# Side-chain swaps in a minibinder against a class II aldolase/adducin family protein

The target is a class II aldolase/adducin family protein from unclassified Anaerolineae.

Target sequence: MTDKVIKEQLVHTIMDLYRAGLITEKGGNISVRSIERKNAVYITPTRINKGTLQAEQLILIDMDGRKIEGRNRPSIECKYHAGIMKARPKINAVIHTHAPYATVFGMIDMEIPPIAVEAVFIKDYPKVLFFIPGSDDLTNAVLEKLAHSQVLGAFLQNHGLITLGKDLQSAAEKTMMVEHTLKILFALKNTGLEPSLISKKDVEFLSKLTNVI

Starting binder sequence: MTDEEERASKTRAEWLAEVQELSEEILALANKNPIHYASVRYIARTSFEQLQYIVSGEGGLPEEEARSIAFQARKFFQMLLDQLRESVAADERS

Predicted structure:
Amino acid sequence: MTDKVIKEQLVHTIMDLYRAGLITEKGGNISVRSIERKNAVYITPTRINKGTLQAEQLILIDMDGRKIEGRNRPSIECKYHAGIMKARPKINAVIHTHAPYATVFGMIDMEIPPIAVEAVFIKDYPKVLFFIPGSDDLTNAVLEKLAHSQVLGAFLQNHGLITLGKDLQSAAEKTMMVEHTLKILFALKNTGLEPSLISKKDVEFLSKLTNVI
Amino acid sequence: MTDEEERASKTRAEWLAEVQELSEEILALANKNPIHYASVRYIARTSFEQLQYIVSGEGGLPEEEARSIAFQARKFFQMLLDQLRESVAADERS
């Protein structure tokens, strides 16, 4: 696999998320670890229409978020993308979206009960306090929750969702899985009725199958 | 046949092979609408990878424990496949 192929996969991932309504023209950012360059990451540019993004517009940055190559400016959130990959060698993709249900969930103090198999897989994602997007405070708060953890996502209060993956496909699938699960959760809460829950025994089994990566 | 008798009828490797076949069938079917079935695709792939690690000799589990986990996983993957078949069939009728 080459960096040319990885950049094309990143653009394909953007289009999948765009079709799913999870990334807008100006919202969200995606990164993937370079295969050919040590300690380097490709990331989406700031202020570029993501619905028409081309592989040539991606920016190569180092693990401190400094630009190595590319004509565009990297996402203002590039430091935590790079910082996560610096701290966690098995993470090769980081996706940030303004997914609506995940954004709402980050605003409230609610647990995810075992209403579905997907709920068991995401229940332990931490919540990160609000900080100004692009600030060092946001970067530090994200890394505090994710750099030394095994979890594969986080809710950003009043902002959105971060998902992590061994590849772009797995990070994107987690993004879709989180949003779908929360849509179901909020629909259930809106009924005022008590749902059937997955048994404790089955939750214990499913937890054995939760992949750290 | 009881669950205990059925579980004992195969080794952990034989049960794991059945889970692999179910995983492949789930993925093939879910790929008919990959955005709609993204969660099922992720769960099937990720759960099989983890299962393969913990059930193989590398996980260090005794044969009976590994067999029990593999058998339970086979039932879980069969349930996922059955539900997915119903969902896909309903979509094709609409």
């Amino acid at each position: 696999m080459t960096d040319k192929v990885i950049k094309e996969q990143l653009v394909h991932t953007i289009m999948d998320l765009y079709r799913a309504g999870l990334i807008t023209e100006k919202g969200g950012n995606i990164s993937v670890r370079s295969i050919e360059r040590k300690n380097a990451v490709y990331i989406t540019p700031t202020r570029i229409n993501k619905g028409t993004l081309q592989a040539e517009q991606l920016i190569l940055i180092d693990m401190d978020g400094r630009k190595i190559e590319g004509r565009n400016r990297p996402s203002i959130e590039c430091k935590y993308h790079a910082g996560i990959m610096k701290a966690r060698p098995k993470i090769n993709a980081v996706i940030h979206t303004h997914a609506p249900y995940a954004t709402v969930f980050g605003m409230i103090d609610m647990e995810i009960p075992p209403i579905a198999v997907e709920a068991v897989f995401i229940k332990d994602y931490p919540k990160v306090l609000f900080f100004i997007p692009g600030s060092d405070d946001l970067t530090n708060a994200v890394l505090e929750k994710l750099a030394h953890s095994q979890v594969l996502g986080a809710f950003l209060q009043n902002h959105g969702l971060i998902t992590l993956g061994k590849d772009l496909q797995s990070a994107a699938e987690k993004t879709m899985m989180v949003e779908h699960t929360l849509k179901i959760l909020f629909a259930l809460k809106n009924t005022g009725l008590e749902p059937s829950l997955i048994s404790k025994k089955d939750v214990e089994f499913l937890s054995k199958l939760t992949n750290v990566i | 046949m009881t669950d205990e008798e059925e579980r004992a009828s195969k080794t952990r490797a034989e049960w794991l092979a059945e889970v692999q076949e179910l995983s492949e069938e789930i993925l093939a079917l879910a790929n008919k609408n990959p955005i709609h079935y993204a969660s099922v695709r992720y769960i099937a792939r990720t759960s099989f990878e983890q299962l393969q690690y913990i059930v193989s000799g590398e996980g260090g589990l005794p044969e009976e424990e590994a067999r029990s986990i593999a058998f339970q996983a086979r039932k879980f993957f069969q349930m996922l496949l059955d539900q997915l078949r119903e969902s896909v069939a309903a979509d094709e009728r609409s």

Every structure described here, and every gain, loss or tie, is a computed estimate rather than a measurement.

## Arg41Tyr

In the starting design, our first reference, binder Arg41 sits on helix 3, lying against target Glu173 and forming a salt bridge with it. The binder with Arg41Tyr is predicted to be a weaker hit than the reference. The mutant cannot be placed reliably on the target, so its contacts are unknown, but a neutral tyrosine cannot keep the salt bridge.

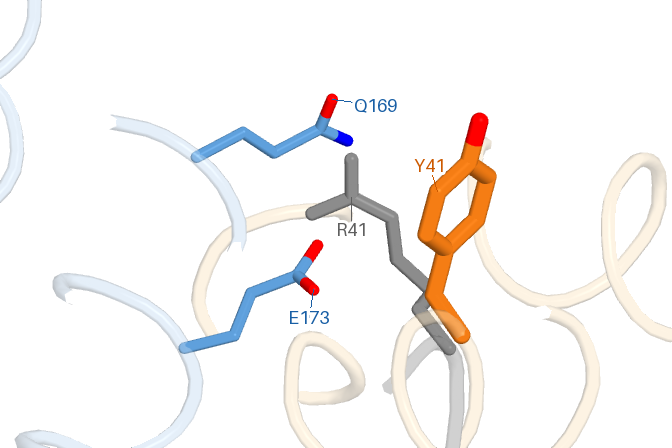
Arg41Tyr overlaid on the reference pose, with the old side chain gray, the new one orange, and target Gln169 and Glu173 blue. Here and below, any dashes link polar atoms that lie close in one sampled model; some don't hold up in repeat predictions, and the text doesn't count them.

## Arg41Lys

This swap replaces the same arginine, the partner of target Glu173, with another positive residue. Under Arg41Lys, modelled binding is worse, and again no dependable pose emerges. Charge alone seems insufficient: arginine's reach and flat guanidinium group, which neither replacement offers, may be what suits the glutamate.

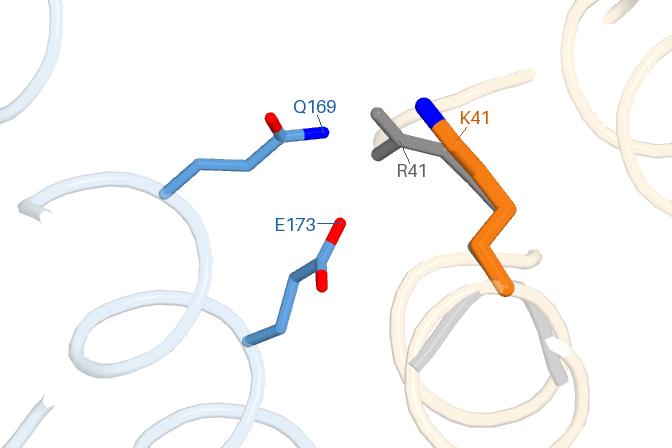
Arg41Lys overlaid on the reference pose, beside target Gln169 and Glu173.

## Gln50Ser

Further along helix 3, binder Gln50 rests against target Leu209. Should the binder carry Gln50Ser, its affinity is expected to fall. The mutant's placement is uncertain, but serine is plausibly too short to reach the leucine.

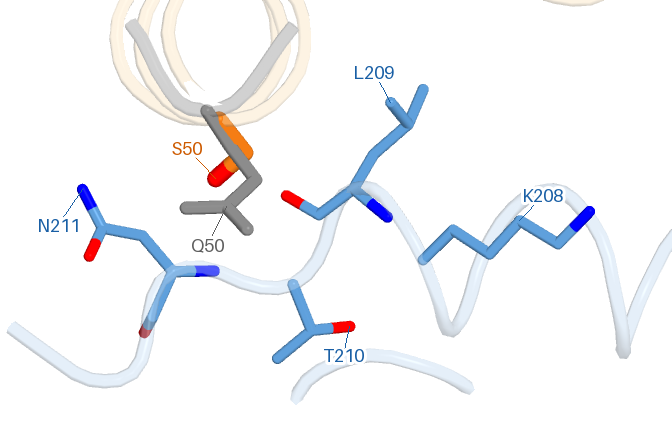
Gln50Ser on the reference pose, with target Lys208, Leu209, Thr210 and Asn211.

## Ile35Trp

Binder Ile35 lies in the loop before helix 3 and makes a hydrophobic contact with target Met176. For the Ile35Trp mutant, the computed verdict is detrimental. No trustworthy arrangement of the complex appears. Tryptophan is also hydrophobic, so the likelier trouble is fitting its broad ring where a compact, branched side chain sat.

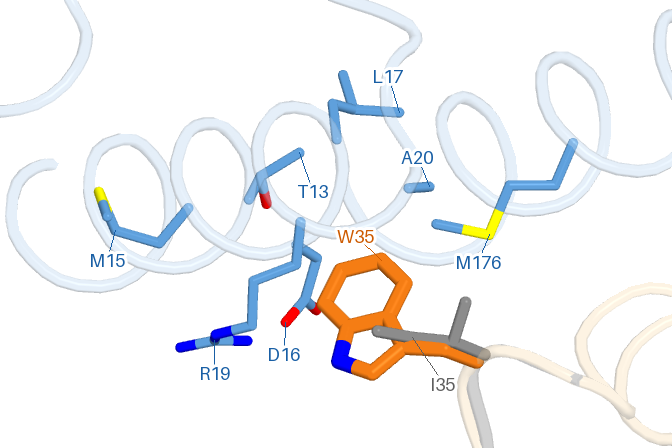
Ile35Trp on the reference pose, with target residues including Asp16, Arg19, Ala20 and Met176.

## Tyr42Trp

From helix 3, binder Tyr42 nestles against Ser170, Glu173, Lys174 and Met177 along a target helix. With Tyr42Trp, the binder is a weaker predicted hit than the reference. Its docking is too uncertain to read contacts from. The larger indole may fit this surface poorly, and it gives up tyrosine's hydroxyl.

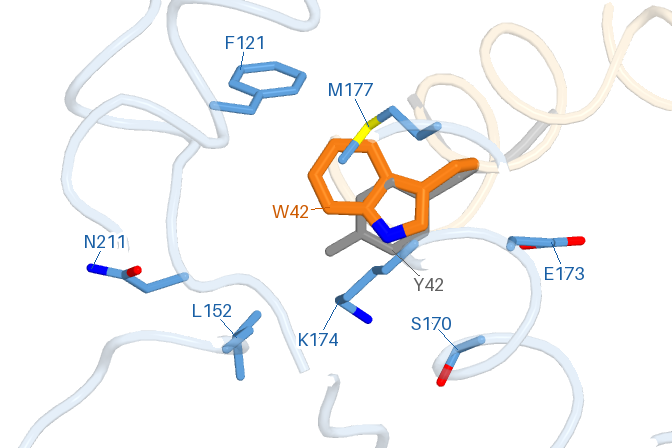
Tyr42Trp among target residues including Ser170, Glu173, Lys174 and Met177.

## Phe76Trp

Binder Phe76, on helix 4, occupies a hydrophobic patch formed by target Val117, Phe205, Leu206 and Leu209. Under Phe76Trp, predicted binding is worse. The mutant has no well-defined position on the target, possibly because a patch that fits a phenyl ring has little room for a fused pair of rings.

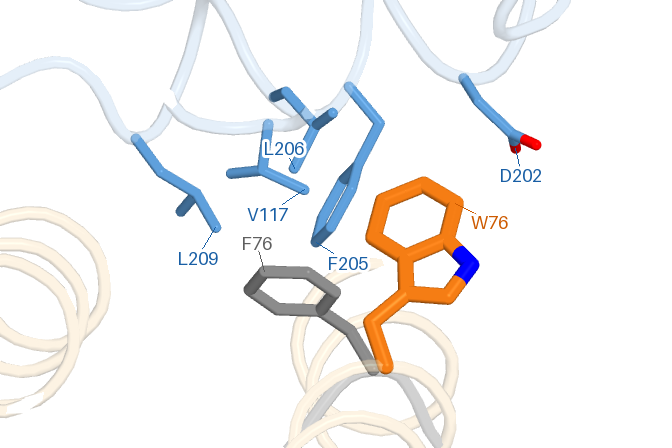
Phe76Trp on the reference pose, with target Val117, Asp202, Phe205, Leu206 and Leu209.

## Phe76Tyr

Here the same binder ring, facing the same nonpolar target residues, gains only a hydroxyl. If the binder carries Phe76Tyr, its computed affinity drops. The pose is again unreliable. Burying a hydroxyl without a partner would be costly, and both swaps suggest that this patch dislikes added size or polarity.

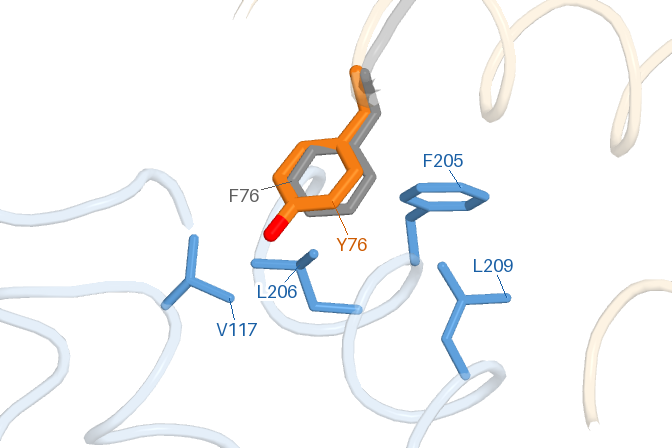
Phe76Tyr on the reference pose, with target Val117, Phe205, Leu206 and Leu209.

## Ala38Pro

Binder Ala38, early in helix 3, tucks against target Glu173 and Met176. The Ala38Pro swap is predicted to be detrimental, so the starting design remains the reference. There is no credible pose to inspect, but proline restricts the backbone and adds a ring, and either could disturb this close approach.

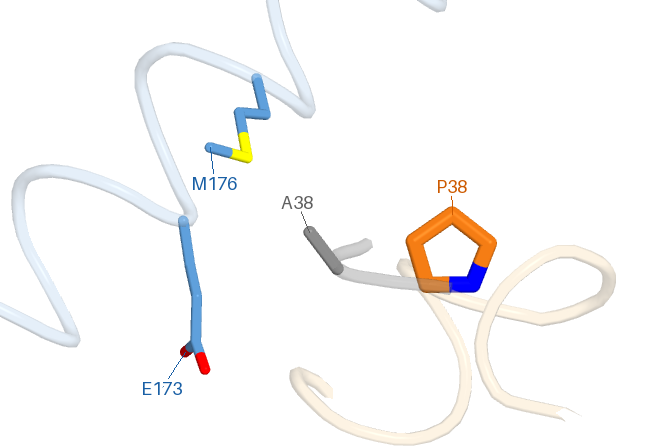
Ala38Pro beside target Glu173 and Met176.

## Leu84Ala

Binder Leu84 belongs to helix 4 and has no consistent contact with the target. The binder with Leu84Ala is predicted to be a far stronger hit, and it becomes the reference.

Ala84 does not engage the target either. Elsewhere, binder Tyr42 gains a hydrogen bond to target Lys174, while binder Leu51 loses touch with target Leu209. Trimming the leucine may let the helices settle differently, although these small changes do not really explain so large a gain.

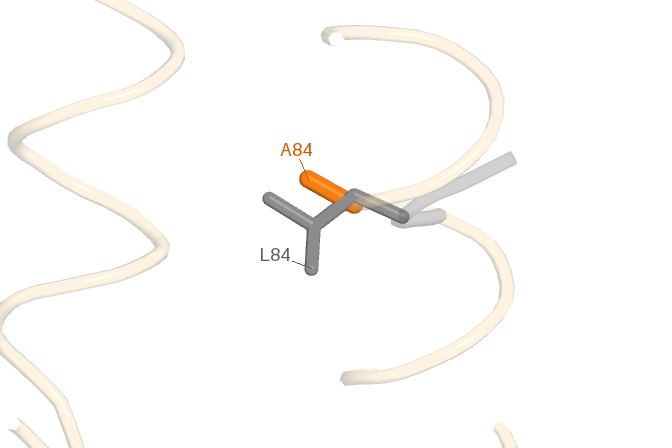
Leu84Ala, with no target residue close enough to draw.

## Gln72Arg

Also on helix 4, binder Gln72 leans on target Phe205. Under Gln72Arg, modelled binding is better, and the swap joins Leu84Ala in the reference.

Arg72 keeps the Phe205 contact and adds a salt bridge to target Asp202. It also touches target Lys201, bringing two positive charges close together. The new ion pair presumably outweighs that repulsion.

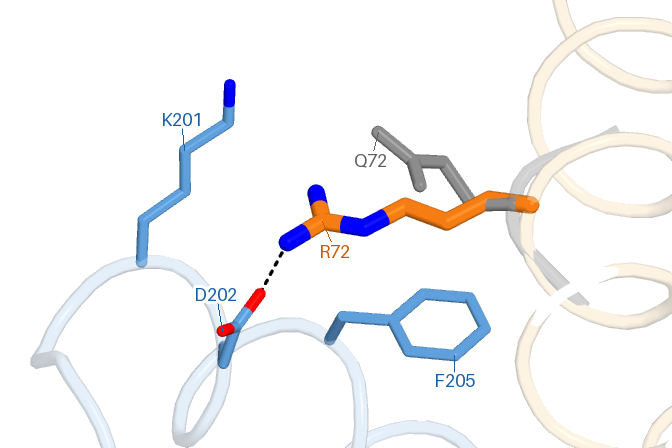
Gln72Arg with target Lys201, Asp202 and Phe205.

## Asp82Glu

Binder Asp82, on helix 4, has no regular partner on the target. Should the binder carry Asp82Glu, its affinity is expected to hold about steady, and the swap is not kept. Glu82 likewise finds no partner, so moving the same charge out by one methylene probably changes little.

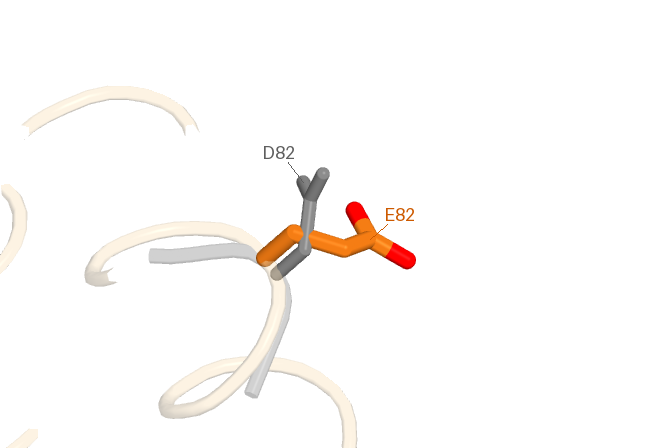
Asp82Glu, with no target residue near enough to show.

## Ala38His

This mutant returns to binder Ala38, whose methyl group meets target Glu173 and Met176. The computed verdict on Ala38His is unfavorable. His38 still touches Met176 and reaches target Met177, but loses Glu173. Taken with the proline result, this suggests that a small residue lets helix 3 seat best.

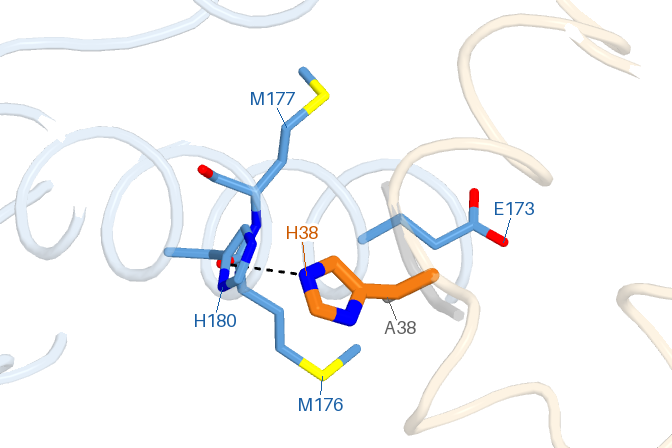
Ala38His with target Glu173, Met176, Met177 and His180.

## Arg72Asn

Binder Arg72 pairs with target Asp202 and lies against Lys201 and Phe205. With Arg72Asn, the binder is modelled as a weaker hit than the reference. Asn72 retains only Phe205, much as glutamine did. Both neutral amides trail arginine, which supports the salt bridge as the source of its advantage.

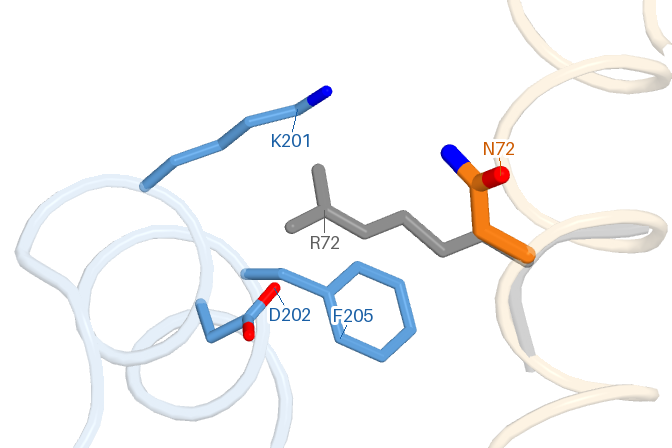
Arg72Asn with target Lys201, Asp202 and Phe205.

## Arg12Pro

Binder Arg12 is in helix 2 and makes no lasting contact with the target. Under Arg12Pro, predicted binding improves, and the reference now carries this swap with Leu84Ala and Gln72Arg.

Pro12 also stays out of the interface. Binder Ile69 picks up a contact with target Lys208, and binder Arg72 no longer rests against target Lys201. Proline might stiffen the local backbone and subtly shift the helices, but the contacts do not establish a cause.

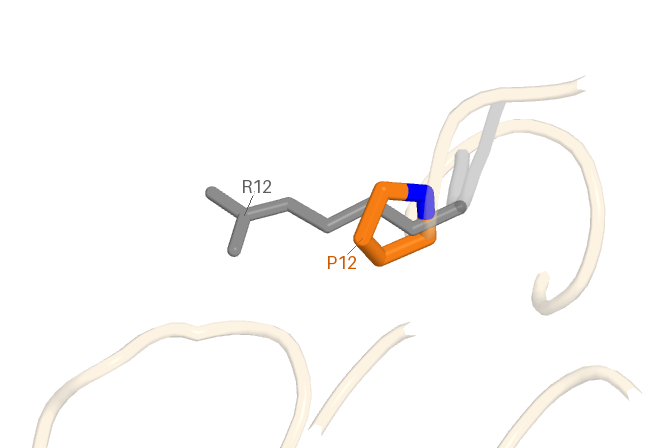
Arg12Pro, with no target residue within drawing distance.

## Ala70Leu

Binder Ala70, on helix 4, does not steadily touch the target. If the binder carries Ala70Leu, its affinity is predicted to fall. Leu70 gains no target partner, but binder Leu51 meets target Leu209 again. That contact disappeared with Leu84Ala, so added bulk may partly reverse the earlier rearrangement, though the link is tentative.

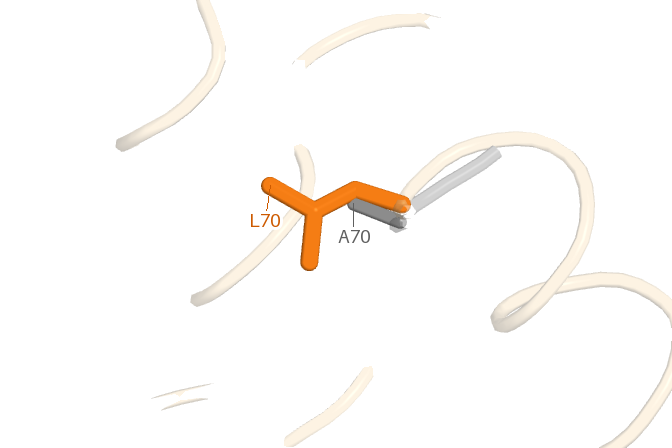
Ala70Leu, with no target residue close enough to appear.

## Gln50Met

In the current reference, binder Gln50 contacts target Asn211 and Val212 as well as Leu209. The Gln50Met swap is computed to be severely detrimental, and the mutant has no convincing placement. Methionine is similar in length but lacks the amide. Since serine also loses ground, the site probably needs glutamine's reach and polarity together, although no specific hydrogen bond is evident.

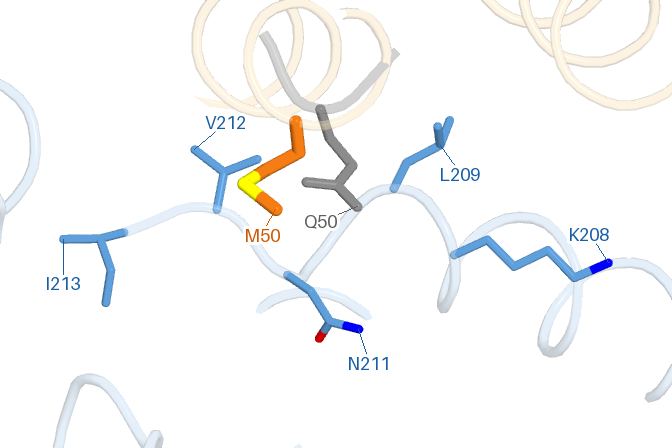
Gln50Met on the reference pose, with target residues including Leu209, Asn211 and Val212.

## Arg45Leu

Binder Arg45, a turn beyond Arg41 on helix 3, lies against target Gln169 and forms its own salt bridge with Glu173. The binder with Arg45Leu is predicted to be a far weaker hit than the reference.

Leu45 holds no stable contact, and binder Arg41 also loses its packing against Glu173. The two arginines appear to work together, so removing one may unsettle the other.

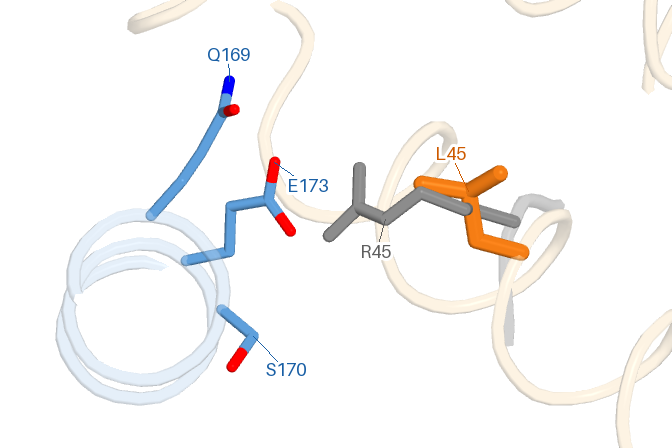
Arg45Leu with target Gln169, Ser170 and Glu173.

## The final design and what this target favors

The best design combines Arg12Pro, Gln72Arg and Leu84Ala. It is predicted to bind far better than the starting design, and its interface is modelled with confidence.

Final binder sequence: MTDEEERASKTPAEWLAEVQELSEEILALANKNPIHYASVRYIARTSFEQLQYIVSGEGGLPEEEARSIAFRARKFFQMLLDQARESVAADERS

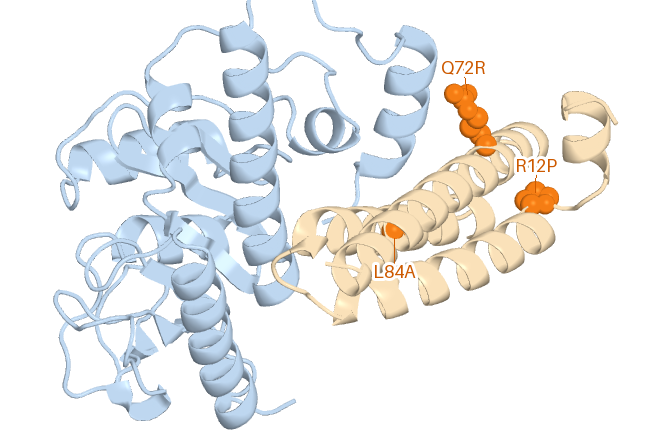
The whole final complex, with the target pale blue, the binder pale orange, and side chains that differ from the start as orange spheres.

On binder helix 3, the predictions favor arginines at 41 and 45 to engage target Glu173, a small alanine at 38, and tyrosine at 42 against target Ser170, Glu173, Lys174 and Met177. Glutamine suits position 50, beside target Leu209, Asn211 and Val212, and isoleucine suits loop position 35, against target Asp16 and Met176. Binder Ser39, Ile43, Thr46 and Ser47 add packing, and Glu49 pairs with target Lys166, but these positions are untested.

On helix 4, the predictions favor phenylalanine at 76 for the target's hydrophobic patch and arginine at 72 for target Asp202, while Ile69 touches target Lys208. Positions outside the interface matter too: alanine at 84 and proline at 12 both help, probably through the binder's own shape.

The predictions argue against replacing the salt-bridging arginines, even with lysine at 41, against shortening Gln50 or making it nonpolar, and against adding bulk at binder positions 35, 38, 42, 70 or 76.